User: The target is 2,4-dihydroxyhept-2-ene-1,7-dioic acid aldolase from Alphaproteobacteria.

Target sequence: MKTSTDIKTESAHKYIAQLCKHFAHKVESTFSIDHEAKTAEGLTKFPMGQAVFTAKDNVLSVRAECENEQACKAMQGVFDSHIVKFAFREELEYKWLIE

Starting nanobody, numbered sequentially along the chain: QVQLQESGGGLVQAGGSLRLSCAASERISSFAVMGWFRQGPGKEREFAAAITIIRGTTYYADSVKGRFTISRDNDKNTVYLQMNSLKPDDTAVYYCAAAKQVDLSRIQEASEWDYWGQGTQVTVSS

Predicted structure:
Amino acid sequence: MKTSTDIKTESAHKYIAQLCKHFAHKVESTFSIDHEAKTAEGLTKFPMGQAVFTAKDNVLSVRAECENEQACKAMQGVFDSHIVKFAFREELEYKWLIE
Amino acid sequence: QVQLQESGGGLVQAGGSLRLSCAASERISSFAVMGWFRQGPGKEREFAAAITIIRGTTYYADSVKGRFTISRDNDKNTVYLQMNSLKPDDTAVYYCAAAKQVDLSRIQEASEWDYWGQGTQVTVSS
């Protein structure tokens, strides 16, 4: 089961680095960032599933794969609770899709 | 505990080809980037090529661009360096490297890389 969102923000690349650096303390999490191009890519392997993050053209894309709907909602909650802390200077508007 | 092991080095005549392999002790998806540096006799270690693991974006030093191709095989936990049109100046010890977090604007800097192999010798004779 998959869940995804796309978030319009000029800081997409920075948020990916912050998220993945934070998660690396607890789980397998990697990232690469290009500050000049404002691009980034990251992967975090959570217990309930894994998420791929990408930043391009001021869009933070989250693509997660989980075992079931409960795991997808848990993944969404982990992302939501962390992004609000890093994005303290702006209010992000986004909606999760479940596939 | 991360180990990178190079293979495929050797002696080759100018104009020839070699393919280097780098096997990782863990899944390469645990890295953000893998790549190759080289160190010629009496020279400092210099960047040759890199590939980002998620999207496969490639980077090359100007000195190898168009002759070398970096690629990855996630299933084999391996990164390859295909070296064509080899020149005597390509003679070096080639080191595999990897990093879990990387600033791509500094990808050519050895200090940006966390893990290193033991190196494999490539010797190009005229």

Model: Every structure and binding outcome here is computed, and none is measured.

User: What do Phe31Met, Thr52Ile and Ser105Gly do to the nanobody?

Model: Predicted affinity stays about the same. In CDR2, Ile52 lacks the hydroxyl that hydrogen-bonds to target Glu41, and the neighbouring backbone bonds to that glutamate also go, as does binder Lys100's packing on target Thr30. Met31 in CDR1 and Gly105 in CDR3 only graze the target. The contacts don't explain why the losses cost so little.

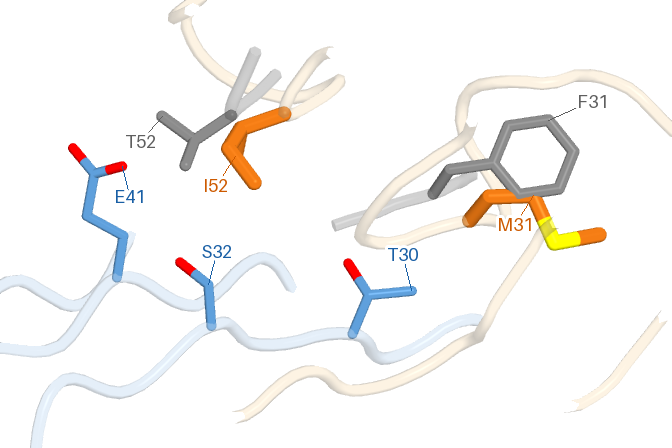
Thr52Ile and Phe31Met near target Thr30, Ser32 and Glu41, with old side chains gray, new ones orange and target residues blue. The close-ups each come from a single predicted structure, whose polar contacts are dashed; some don't hold up in repeat predictions, and the text doesn't count them.

User: What about Ile54Val with Val102Ile?

Model: This mutant scores level with the parent. The shorter Val54 keeps its hold on target Glu41 but no longer reaches Gly42 or Leu43. In CDR3, Ile102 preserves valine's backbone bonds to target Phe31 and Ile33 and its packing on Ser32. Both side chains are beta-branched, which suits pairing with a target strand.

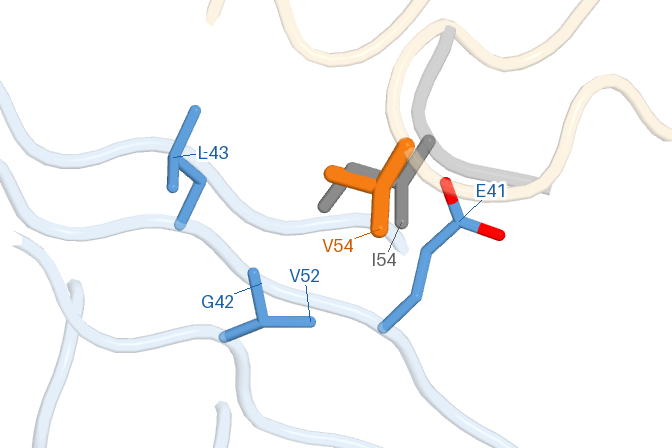
Ile54Val beside target Glu41, Gly42, Leu43 and Val52.

User: And Phe31Ser with Lys100Tyr?

Model: The modelled interaction is essentially unchanged. Binder residue 31 only brushes the target either way, and Tyr100 reproduces lysine's packing on target Thr30 and backbone bond to target Phe31. In CDR1, Ser30 gains a hydrogen bond to target Glu28 while Ser29 loses one to target Lys45.

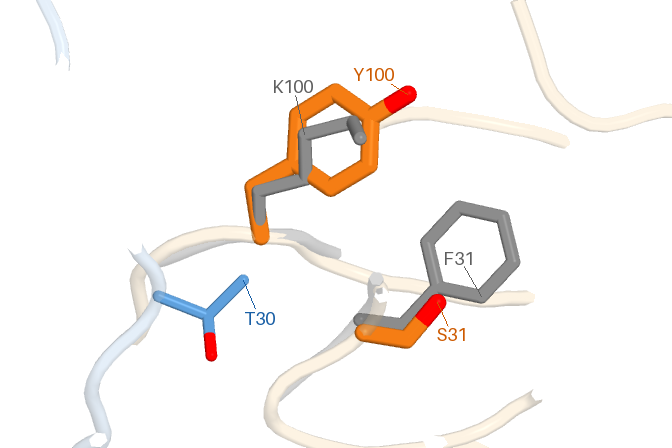
Lys100Tyr and Phe31Ser near target Thr30.

User: How does Lys100Arg fare alone?

Model: Predicted affinity holds steady. Arginine retains the positive charge and the backbone bond to target Phe31, but stops packing on Thr30, a contact that seems dispensable.

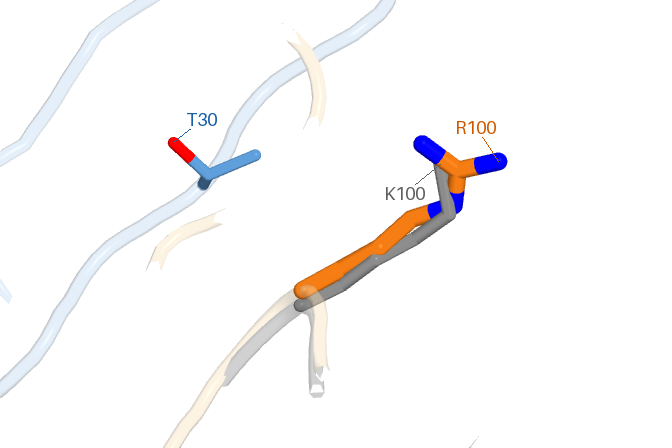
Lys100Arg beside target Thr30.

User: What happens with Thr52Ile and Leu104Pro?

Model: Predicted affinity decreases sharply, and the nanobody can't be placed reliably on the target. In the parent, CDR3's Leu104 lies against target Ser32, Ile33 and Asp34 and makes a backbone bond with Ile33. Proline has no amide hydrogen and restricts the backbone, so it could break that strand pairing. It is the likelier cause, since Thr52Ile was tolerated earlier.

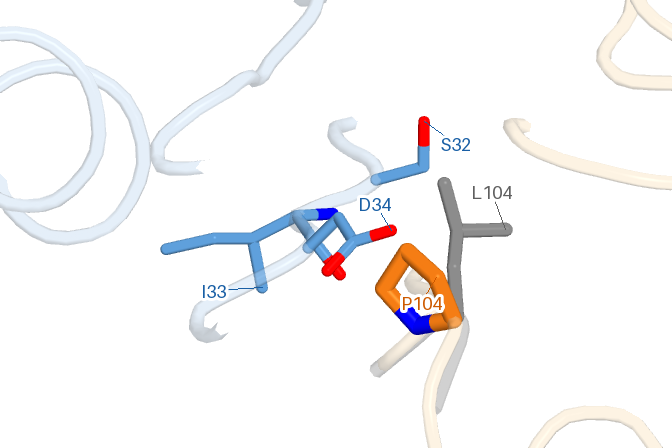
Leu104Pro laid onto the parent's pose, beside target Ser32, Ile33 and Asp34.

User: What if Ile28Leu accompanies Val102Ile?

Model: The modelled interaction gets stronger, and this mutant becomes the parent. Leu28 in CDR1 makes no lasting target contact, and Ile102 repeats valine's contacts. Binder Ser30 gains a hydrogen bond to target Glu28, while Lys100 loses its packing on target Thr30. These shifts don't clearly explain the gain, and neither mutation is tested alone.

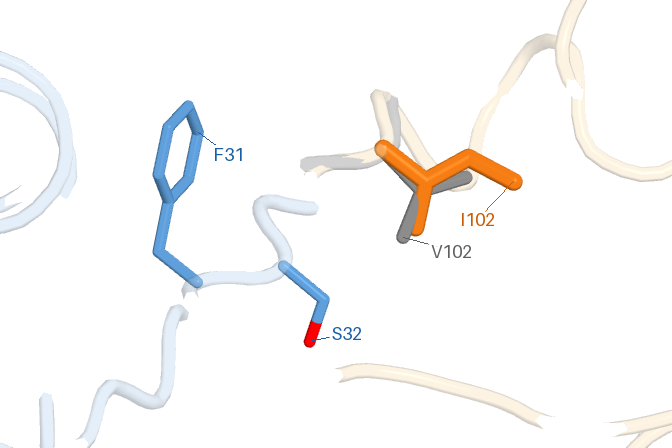
Val102Ile beside target Phe31 and Ser32.

User: What does Ser29Asn do?

Model: Predicted affinity increases, so Asn29 is carried forward. This CDR1 position still hydrogen-bonds to target Lys45, and now also packs against Leu43 on the same strand. The larger amide side chain probably helps by reaching the leucine while still accepting a bond from the lysine.

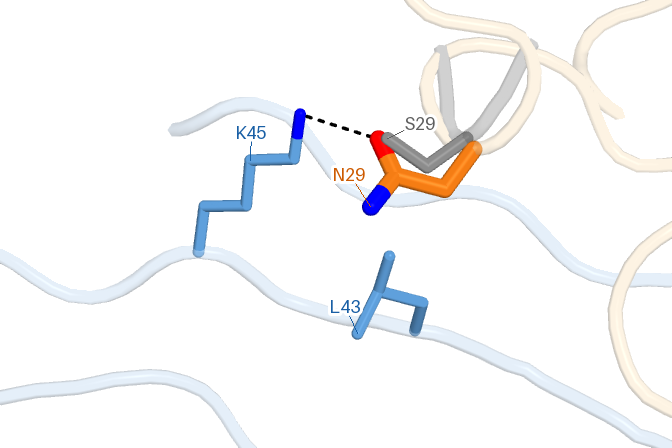
Ser29Asn beside target Leu43 and Lys45.

User: How about Ile53Glu, Lys100Arg and Leu104Val together?

Model: They score about even with the parent. Residue 53 in CDR2 hardly meets target Glu41, which may be why a like charge is tolerated. Arg100 again keeps its backbone bond without packing on target Thr30. Val104 loses target Ser32 but retains Asp34 and the backbone bond with Ile33, on which binder Asp103 now packs too.

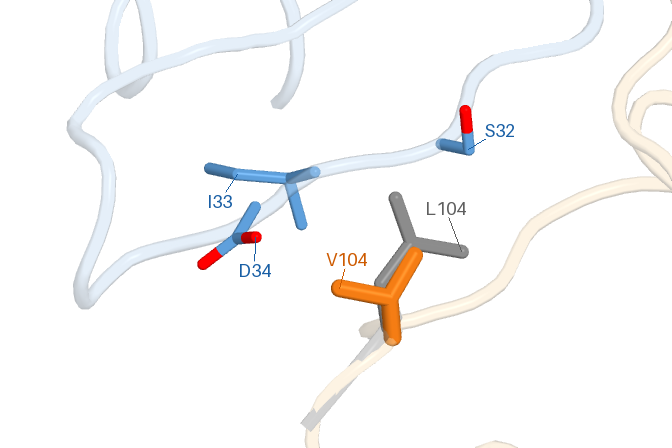
Leu104Val beside target Ser32, Ile33 and Asp34.

User: And Lys100Arg alone on this parent?

Model: There is no real change in predicted affinity. Arginine keeps the backbone bond to target Phe31 and gives up packing on Thr30, while neighbouring Gln101 gains a hydrogen bond to the backbone of target Ser29.

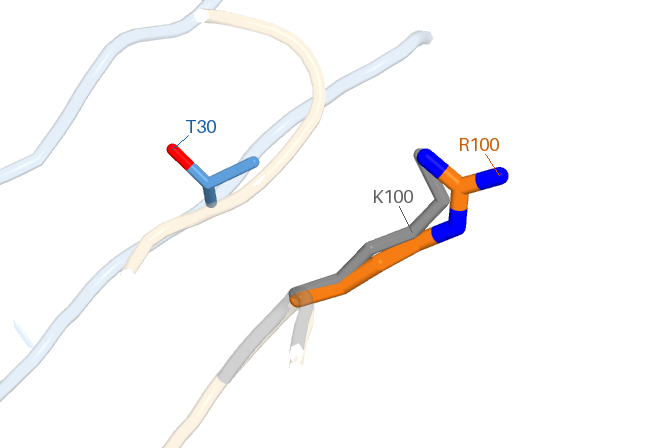
Lys100Arg next to target Thr30.

User: What comes of Arg55Ser with Thr57Lys in CDR2?

Model: This mutant scores above the parent and replaces it. Ser55 keeps the backbone bond to target Glu41 and trades arginine's packing for a hydrogen bond from its hydroxyl. Lys57 makes no persistent contact. Binder Thr52 loses its own bond to Glu41, and binder Glu26 comes close to the like-charged target Glu28. A small donor may suit Glu41 well, but the two mutations share the credit.

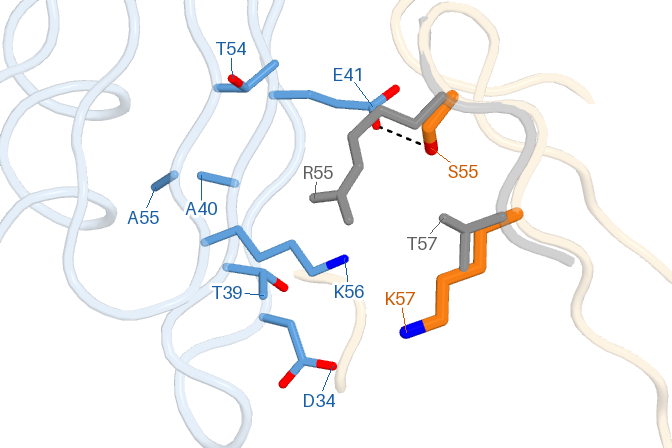
Arg55Ser and Thr57Lys near target Asp34, Glu41 and neighbouring residues.

User: How does Lys100Phe compare?

Model: The modelled interaction is about as strong as before. In this parent, Lys100 forms a salt bridge with Glu28 in a target loop and packs on Thr30. Phenylalanine loses both but keeps the backbone bond. Binder Gln101 may compensate by packing on target Thr30 and bonding to the backbones of target Cys20 and Ser29.

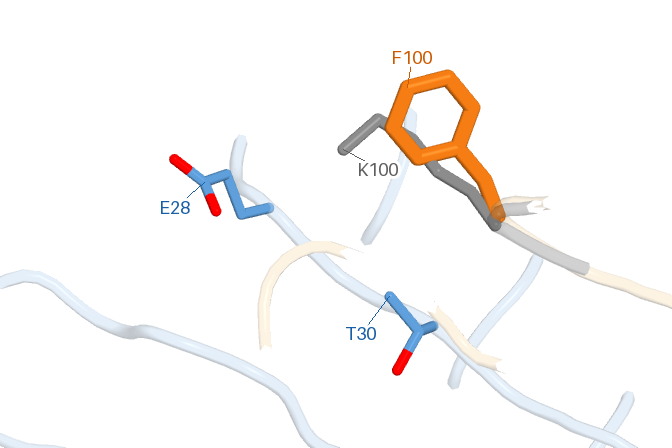
Lys100Phe beside target Glu28 and Thr30.

User: What about Ile53Val with Lys100Arg?

Model: Predicted affinity hardly moves. Val53, like isoleucine, only skims target Glu41. Arg100 keeps its backbone bond but loses the salt bridge and Thr30 packing, and binder Ile54 slips off target Leu43. Gln101's bonds to target Cys20 and Ser29 may offset this.

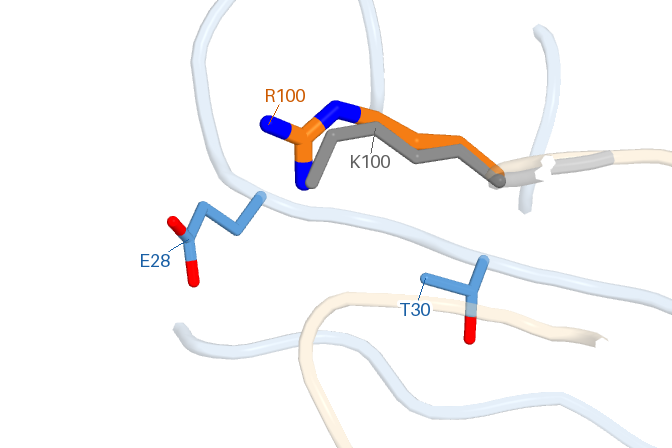
Lys100Arg near target Glu28 and Thr30.

User: What does Glu109Leu do?

Model: It scores on a par with the parent. Neither side chain at this CDR3 position stays in touch with the target, so removing the charge plausibly matters little.

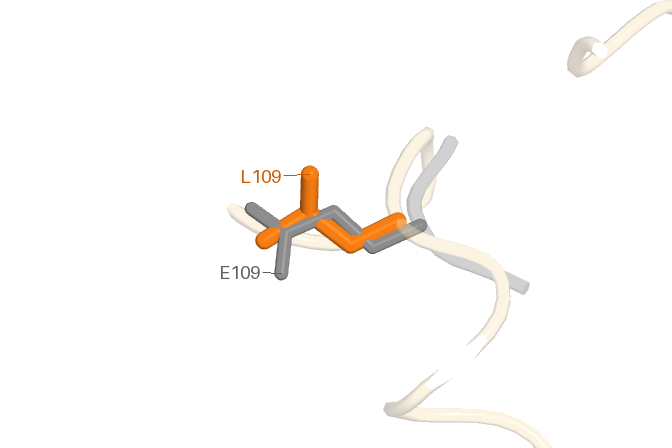
Glu109Leu, with no target residue close enough to draw.

User: And Ile54Gln with Lys100Glu?

Model: The modelled interaction gets weaker. The parent's Ile54 packs across target Glu41, Gly42, Leu43 and Val52, whereas polar glutamine holds only Glu41. Glu100 keeps its backbone bond but loses the salt bridge and Thr30 packing, although Gln101 again bonds to target Cys20 and Ser29. Earlier mutants tolerate similar losses, so the cause may be glutamine's polarity beside a hydrophobic patch, a negative charge near target Glu28, or both.

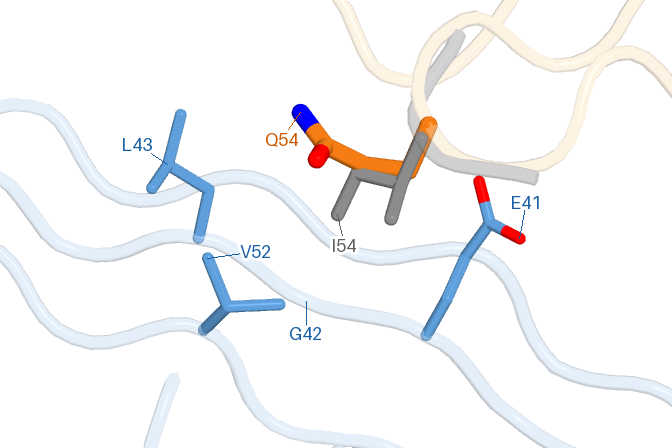
Ile54Gln beside target Glu41, Gly42, Leu43 and Val52.

User: What happens with Ala99Val, Lys100Arg and Ala110Pro in CDR3?

Model: Predicted affinity increases, making this the new parent. Arg100 now keeps the salt bridge with target Glu28 along with its backbone bond, while Gln101 takes over packing on target Thr30 and bonds to the backbones of target Cys20 and Ser29. Val99 and Pro110 make no steady target contact but might stiffen the loop. Lys100Arg alone was neutral on earlier parents, so the gain may depend on its companions.

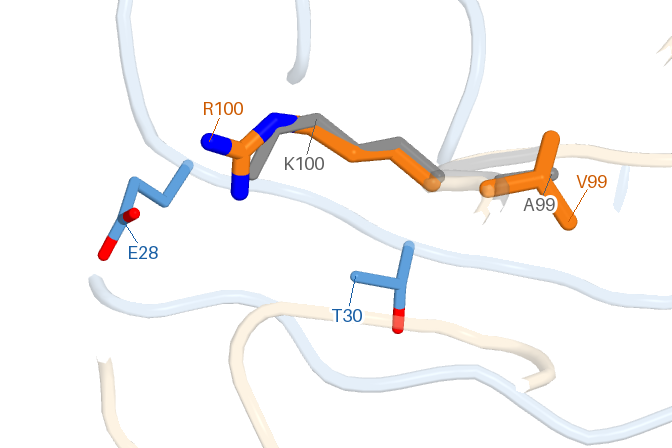
Lys100Arg and Ala99Val near target Glu28 and Thr30.

User: What about Arg100Tyr with Leu104Pro?

Model: This mutant scores far below the parent, with no dependable binding position. Tyrosine cannot form arginine's salt bridge with target Glu28, but aromatic residues were tolerated here before. Proline at 104 is the stronger suspect, again probably disrupting the backbone pairing with target Ile33.

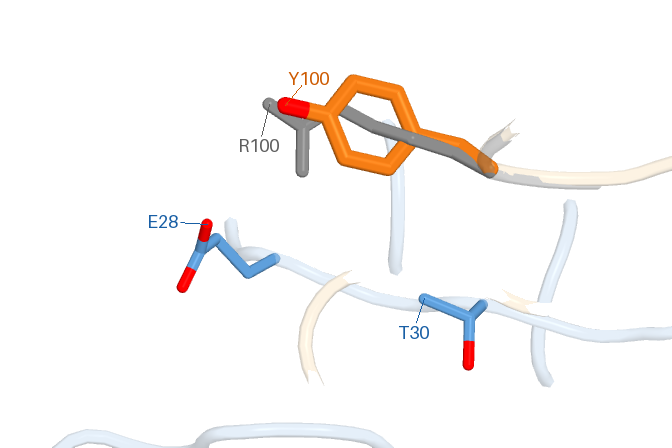
Arg100Tyr laid onto the parent's pose, beside target Glu28 and Thr30.

User: Which design is best overall?

Model: The one carrying Ile28Leu, Ser29Asn, Arg55Ser, Thr57Lys, Ala99Val, Lys100Arg, Val102Ile and Ala110Pro. It scores far above the starting nanobody, and its interface is predicted with confidence.

Final sequence: QVQLQESGGGLVQAGGSLRLSCAASERLNSFAVMGWFRQGPGKEREFAAAITIISGKTYYADSVKGRFTISRDNDKNTVYLQMNSLKPDDTAVYYCAAVRQIDLSRIQEPSEWDYWGQGTQVTVSS

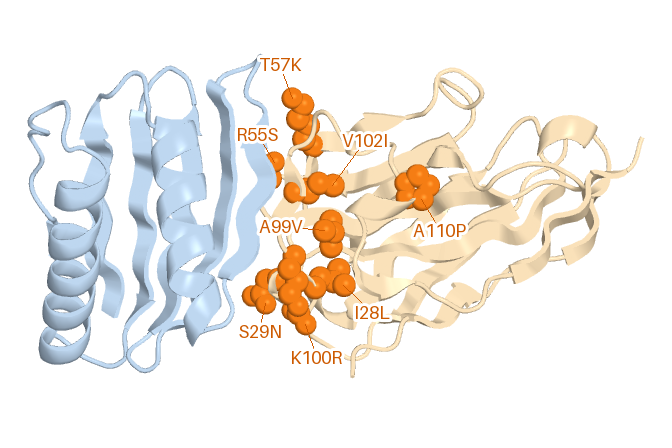
The whole final complex, with the target pale blue, the binder pale orange and side chains that differ from the start as orange spheres.

User: What does this target want from a binder?

Model: The predictions favor a CDR3 that pairs with the target's strand, with binder positions 100, 102 and 104 making backbone bonds to target Phe31 and Ile33. Valine or isoleucine suits 102, and leucine or valine suits 104. Gln101 adds packing and polar bonds alongside. Position 100 accepts aromatics, though lysine or arginine can bridge to target Glu28.

On the target strand running from Glu41 to Lys45, the best-scoring design places asparagine at binder position 29 against Leu43 and Lys45, hydrophobic isoleucine at 54 over Gly42 and Leu43, and a small hydrogen-bond donor at 55 for Glu41. Binder positions 31, 53 and 109 appear permissive.

The predictions argue most strongly against proline at 104, present in both mutants that lose their pose, and also against combining glutamine at 54 with glutamate at 100.